Single mutations in a nanobody modelled against a BrnT family toxin

Target, a BrnT family toxin from Pseudomonadota (possibly one domain of it): MKIEFDPLKNAINFAKHGVYFTKASKLDWDAIVIYEDRRIDYSEARYIGYAPLNIRLYYVIFTVRHDAYRIISLRKANDRELERYEKTVKTVH

Starting nanobody, the binder: QVQLQESGGGLVQPGGSLRLSCAASGTSRGSRLLGWYRQAPGKERELVASIASRGSTGYAESVEGRFTISRDNVKNTLYLQMNSLKPEDTAMYYCRDLGTGSWGQGTQVTVSS

Here is the predicted structure of the unmutated complex.
């Protein structure tokens, strides 16, 4: 599975959030929690994912392509999102 | 190339339970991210639950607390335990390997009032 993205949107994401989409390949996808983004009726399903990198949780919006995730948005998670994530993962194992 | 086959669907009364299974074959590597989806008549296919390889799970709000996703990495099998079923849970249920994008064929769940 590969990471792909629009280079122009990557630059916009860095301007907004201080994070390049290339960081998505370093996320811990083995510990991700995902939800479907149903805020808009998209032509293809979008997912909201929460995944750690080092000591920080990240929020990623992505779509599933053939053997790839296409990154739409990437930022650090806020405290409320981190609290929810921690509750979710502690009920596993 | 992964092949996915669902089973365990059927007809149940409201409040009843079903356990769906999805057998994966055709690859030697375990899938990193798996999900159950459903498609009700006239609706788009939606993600119901997901599970990552280290066991973290996510649920749609409509099923949280009632459905439990799990996986057996030895058997390459994905499960969905469905409790407290409601008529609005009526749908074709599909498993998916989100890493490859592959879909199963689906199994029908019907909850009749």

The site comprises a target loop (Asp28 to Ile32), the following strand (Val33 to Glu36), and the strand residues Tyr47 and Val64. The binder's CDR2 meets the loop, its CDR1 and framework Leu47 cover the region around target Ile34, and its CDR3 reaches Val64. Numbering is sequential along each chain and follows no antibody scheme. All structures and binding outcomes here are computed, and none is measured. Each round makes one mutation in the working design, the best binder so far.

Round 1. Ala52Tyr changes a CDR2 residue that rests against target Asp30, Ala31 and Ile32. Seemingly, the variant's predicted affinity is far lower than that of the working design. No reliable bound arrangement emerges, so new contacts cannot be assigned. The likely cause is that an aromatic ring cannot fit where a methyl group meets the loop. Ala52 stays.

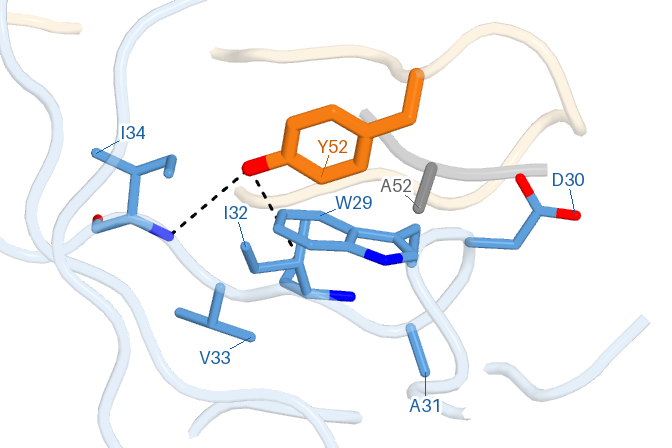
Ala52Tyr beside target Trp29 to Ile34, with the old side chain in gray, the new one in orange and target residues in blue. Here and below, any dashes link polar atoms that lie close in one sampled model; the discussion ignores those that don't recur across predictions.

Round 2. Ser56Asn replaces a CDR2 serine that touches target Ala31 and hydrogen-bonds to the backbone of Ala31 and Ile32. The variant is a keeper, predicted to bind better. Asn56 retains the contact and bond with Ala31 but not the bond to Ile32, and binder Leu98 loses touch with target Val64. The longer side chain may fit this spot better, although the contacts do not explain the gain. Asn56 enters the working design.

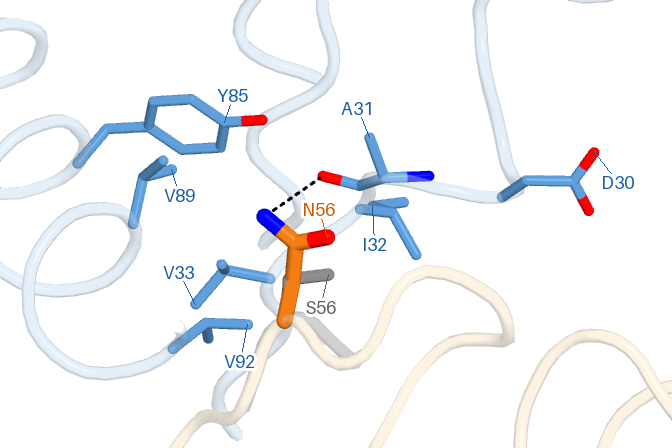
Ser56Asn with target Asp30 to Val33, Tyr85, Val89 and Val92.

Round 3. Arg32Ser shortens a CDR1 residue that lies against target Asp30, though without the salt bridge it formed in the starting design. For this mutation, the model expects binding to rise. Ser32 has no persistent target contact, while binder Leu98 regains target Val64. A long, flexible arginine that no longer forms its ion pair may cost more than it contributes. Ser32 is carried forward alongside Asn56.

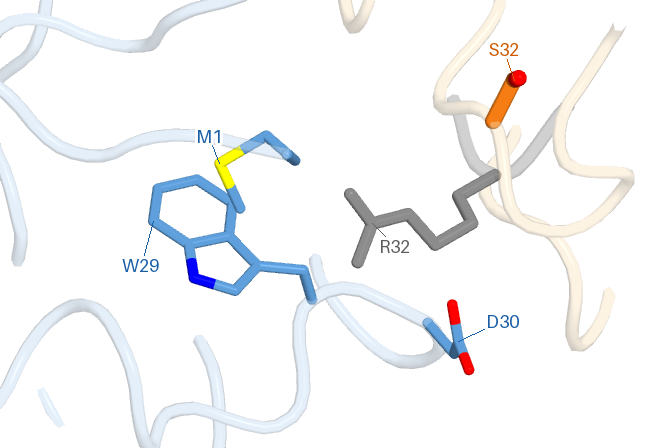
Arg32Ser with target Met1, Trp29 and Asp30.

Round 4. Gly58Asp adds a side chain in CDR2, where the glycine only grazes target Val33, Ile34 and Tyr35. After this mutation, the computed affinity is far lower, and the complex cannot be modelled with confidence. Glycine probably allows a close approach to the strand, whereas aspartate brings bulk and charge to a largely nonpolar surface. Gly58 is retained.

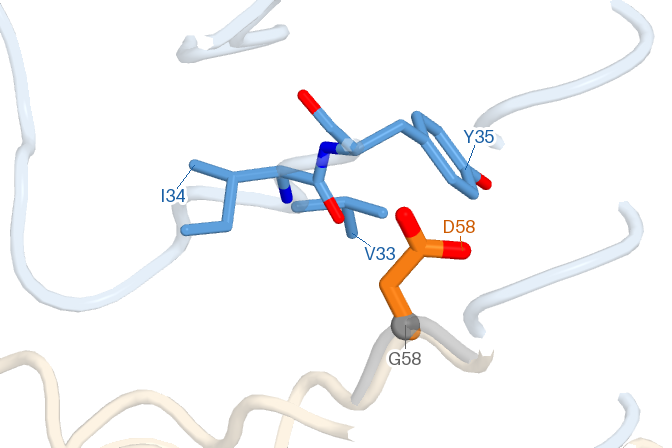
Gly58Asp, laid onto the earlier design's pose, with target Val33, Ile34 and Tyr35.

Round 5. Gly101Glu alters a CDR3 glycine in marginal contact with target Val64 and Arg65. With this mutation, the binder likely ranks below the working design in predicted binding. Glu101 hydrogen-bonds to the backbone of target His66, but binder Tyr37 no longer sits against target Tyr47, nor binder Arg96 against Val64. The peripheral bond apparently fails to repay the lost packing, and the mutation is dropped.

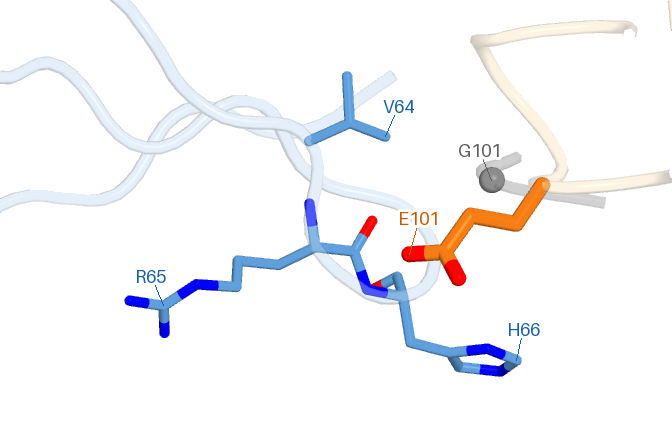
Gly101Glu with target Val64, Arg65 and His66.

Round 6. Asn56Leu replaces the asparagine that touches target Ala31 and bonds to its backbone. The predicted affinity appears about the same as that of the working design. Leu56 gives up the bond but contacts Ala31, Val33 and the helix residues Tyr85, Thr88 and Val89. Target Asp30 gains binder Ser32 as a neighbour and loses Ala52. Broader nonpolar contact seems to offset the missing bond without surpassing it, so Asn56 stays.

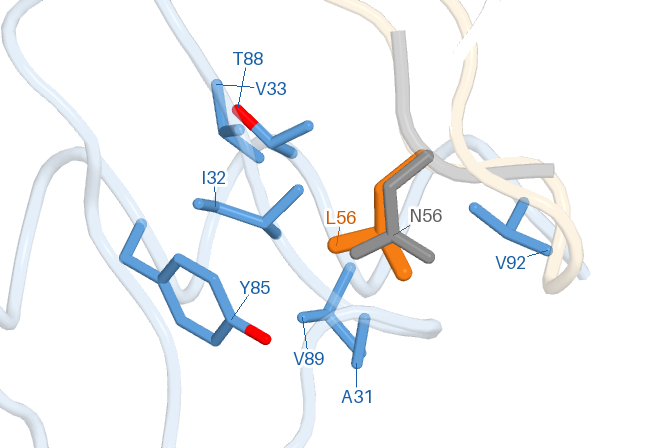
Asn56Leu with target Ala31 to Val33, Tyr85, Thr88, Val89 and Val92.

Round 7. Ser53Asn enlarges a CDR2 residue that touches and hydrogen-bonds to target Asp30. The variant brings no predicted gain or loss. Asn53 still lies against Asp30, now bonding main chain to main chain, and binder Ser32 also reaches that aspartate. Since such a bond needs no particular side chain, the position may be fairly permissive. The working design keeps Ser53.

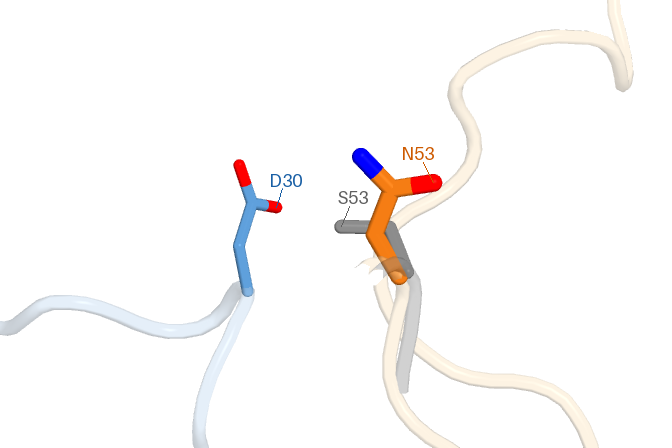
Ser53Asn with target Asp30.

Round 8. Thr100Pro changes a CDR3 residue whose backbone hydrogen-bonds to that of target Asp67. Here the model expects binding to fall. Pro100 loses the bond and leans on target Arg65. Binder Leu33 trades target Ile32 for Tyr69, binder Tyr37 leaves target Tyr47, and binder Leu47 leaves Ile34. Binder Ser50 gains a bond to the Ile34 backbone and Asn56 reaches Val33. Proline lacks an amide hydrogen and restricts the chain, which plausibly unsettles CDR3 and the neighbouring packing. Thr100 stays.

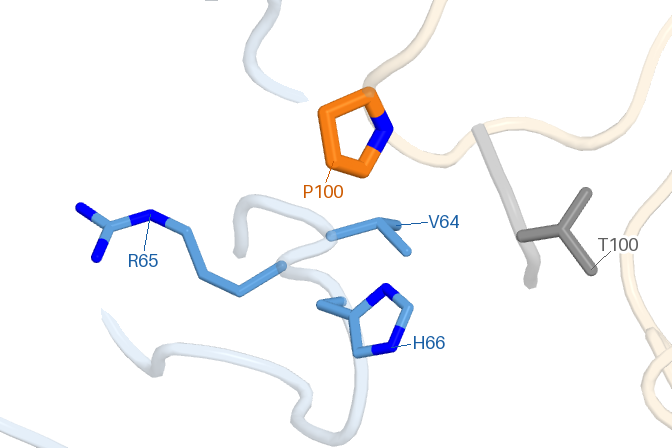
Thr100Pro, with the old binder laid onto the new pose, beside target Val64, Arg65 and His66.

Round 9. Arg54Phe replaces a CDR2 arginine that forms a salt bridge with target Asp28, lies against Asp30 and shares a backbone hydrogen bond with it. After this mutation, the modelled affinity is much lower. The binder shifts on the target, Phe54 touches Ala31 instead, and binder Leu47 loses its packing with target Glu36. An uncharged ring cannot pair with aspartate, so the acidic loop probably loses an anchor. Arg54 is retained.

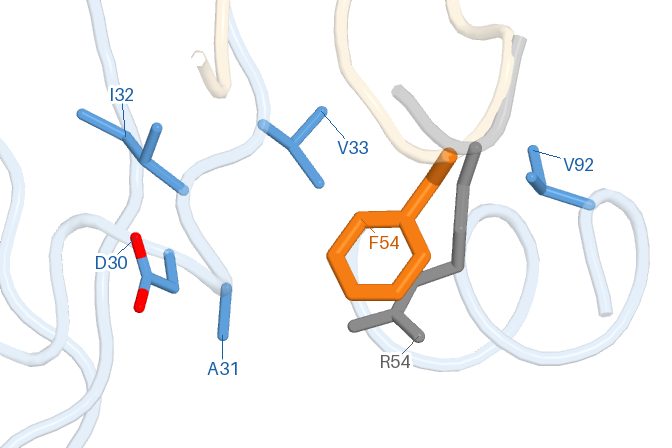
Arg54Phe, with the old binder laid onto the new pose, beside target Asp30 to Val33 and Val92.

Round 10. Ala52Val modestly enlarges the alanine that now contacts target Asp30 and Ile32. The variant is predicted to rank far below the working design as a binder. Val52 touches Asp30, Ala31 and Ile32, and binder Ser32 reaches Asp30. However, binder Ser53 loses its bond and contact with Asp30, and Arg54 loses its backbone bond there. Even a small branched side chain seems to wedge CDR2 away from the loop, consistent with the tyrosine result. Ala52 stays.

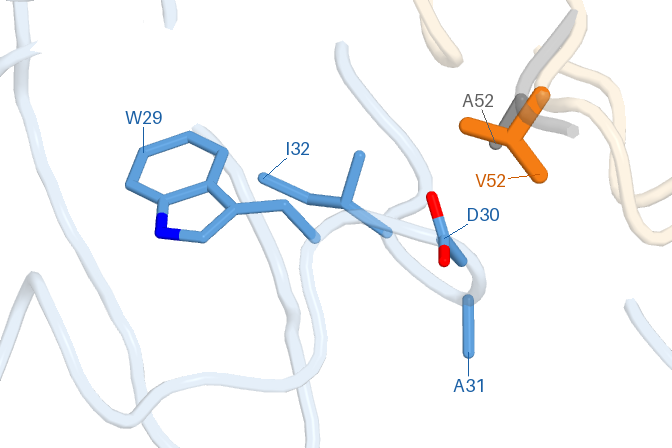
Ala52Val with target Trp29 to Ile32.

Round 11. Leu98Pro changes a CDR3 leucine that rests on target Val64. Its predicted affinity is, it seems, far below that of the working design. Pro98 contacts target Tyr47 and Val64, binder Leu33 reaches Phe62 and Tyr69, and Ser32 bonds to the Trp29 backbone. Meanwhile, binder Tyr37 loses its packing with target Tyr47, and Ala52 leaves Asp30 and Ile32. Proline may reshape CDR3 enough to disturb even the fit of CDR2, despite the added contacts. Leu98 is kept.

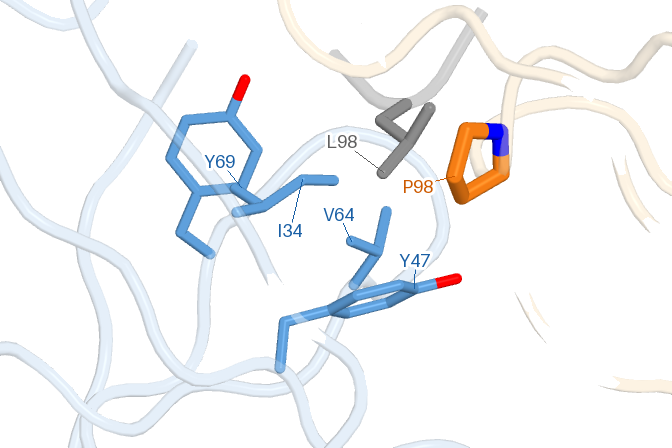
Leu98Pro with target Ile34, Tyr47, Val64 and Tyr69.

Round 12. Ala52Lys puts a long, positive side chain in place of the methyl group against target Asp30 and Ile32. The variant is dropped, being predicted to bind far worse. It yields no dependable model of the complex. Although lysine could in principle pair with the nearby aspartates, aromatic, branched and charged replacements all fare badly here, which points to lack of room as the shared cause.

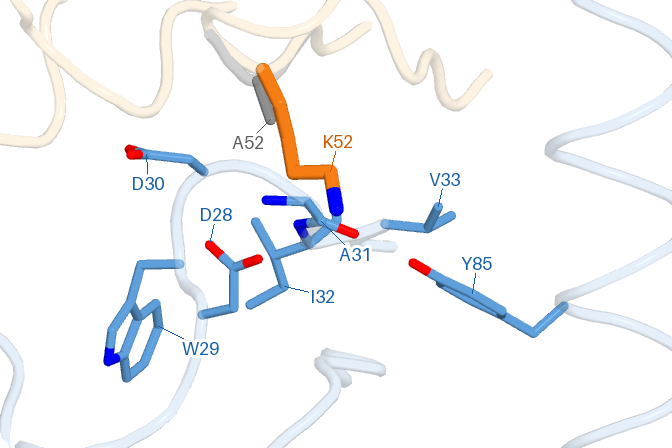
Ala52Lys, laid onto the earlier design's pose, with target Asp28 to Val33 and Tyr85.

Round 13. Tyr59Ala removes a CDR2 ring from a residue that only brushes target Tyr35. For this mutation, the model expects binding to hold. Ala59 has the same marginal contact, suggesting that the ring contributes little to the interface. With no advantage to the change, Tyr59 remains.

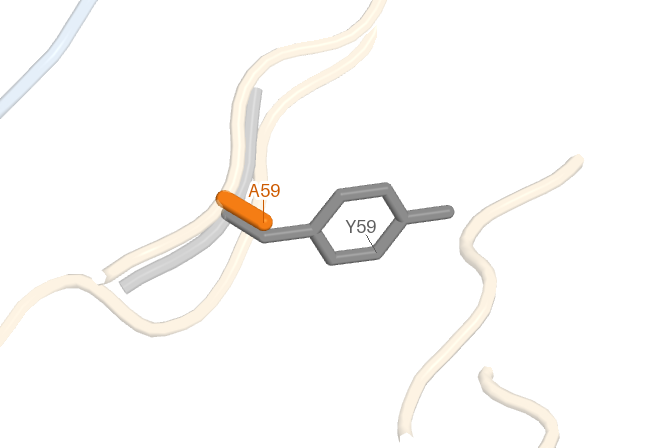
Tyr59Ala, with no target residue close enough to be drawn.

Round 14. Ser53Ala removes the hydroxyl from the serine that touches and hydrogen-bonds to target Asp30. After this mutation, the computed affinity is about the same. Ala53 stays against Asp30 and bonds to it backbone to backbone, while binder Ala52 loses its contact with that residue. As with asparagine, the main chain appears able to stand in for the serine's bond. Ser53 is retained.

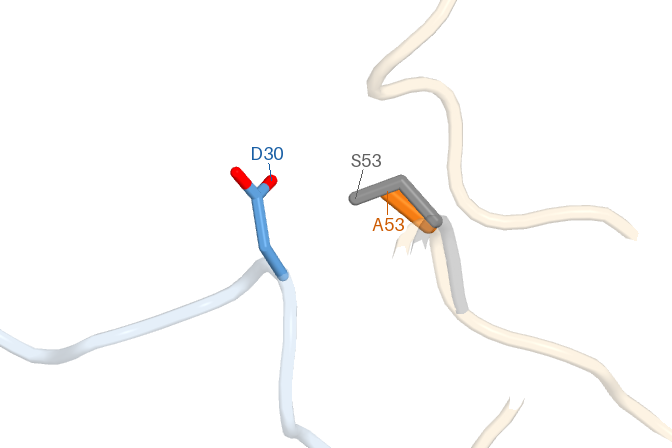
Ser53Ala with target Asp30.

Round 15. Gly99Glu changes a CDR3 glycine whose backbone hydrogen-bonds to target Tyr69. With this mutation, the binder likely ranks alongside the working design in predicted binding. Glu99 lacks that bond and touches target Met1 instead. The two interactions may be of similar worth, or both may be minor. Gly99 stays.

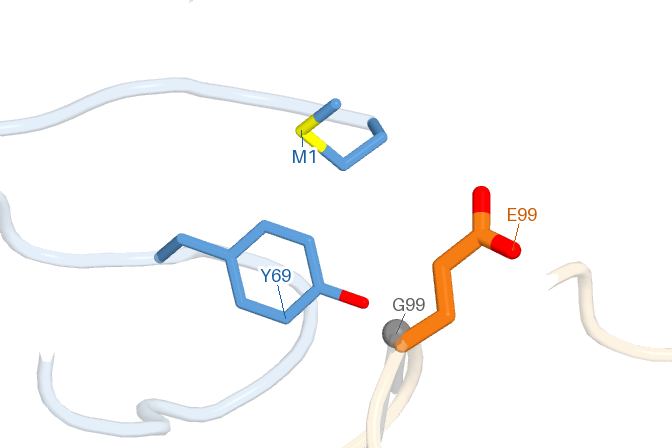
Gly99Glu with target Met1 and Tyr69.

Round 16. Arg96Glu reverses the charge of a CDR3 residue that lies against target Val64. The variant's predicted affinity appears far lower than that of the working design. Glu96 loses Val64 and makes only a glancing contact with target Tyr47. The shorter side chain probably cannot cover the valine, and negative charge may suit this spot poorly, but the mutation does not separate these effects. Arg96 is kept.

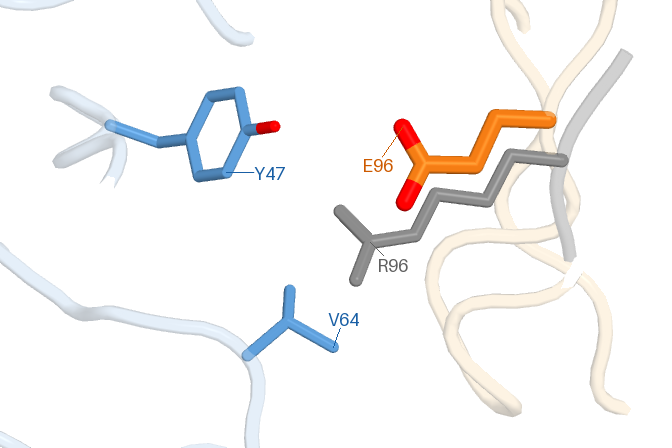
Arg96Glu with target Tyr47 and Val64.

The best design overall is Arg32Ser + Ser56Asn, which has a confidently modelled interface and is predicted to bind better than the starting nanobody.

Final sequence: QVQLQESGGGLVQPGGSLRLSCAASGTSRGSSLLGWYRQAPGKERELVASIASRGNTGYAESVEGRFTISRDNVKNTLYLQMNSLKPEDTAMYYCRDLGTGSWGQGTQVTVSS

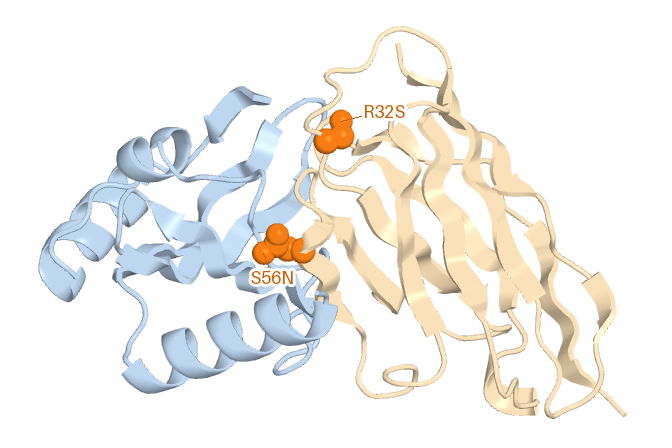
The final complex, with the target in pale blue, the binder in pale orange and the side chains that differ from the start as orange spheres.

At the target's acidic loop, the predictions favor a close-fitting CDR2, with a small alanine at binder position 52 and arginine at 54 to pair with target Asp28. Binder position 53 accepts serine, asparagine or alanine. Position 56 does better with asparagine than serine, and leucine serves about equally well by reaching the target helix. Serine is preferred to arginine at 32, and the ring at 59 appears dispensable.

Along the target strands, the predictions favor glycine at binder position 58, Arg96 and Leu98 against target Val64, and a backbone at 100 that can bond to target Asp67. Binder Leu33, Tyr37 and Leu47, though never mutated, supply nonpolar cover for target Ile32, Ile34 and Tyr47, and several variants with weaker predicted binding lose part of it.

The changes to avoid, on these predictions, are added bulk at binder position 52, phenylalanine at 54, proline at 98 or 100, and acidic residues at 58, 96 or 101, although glutamate is tolerated at 99. New contacts generally do not compensate for disturbing the fit at the acidic loop or the packing on the strands.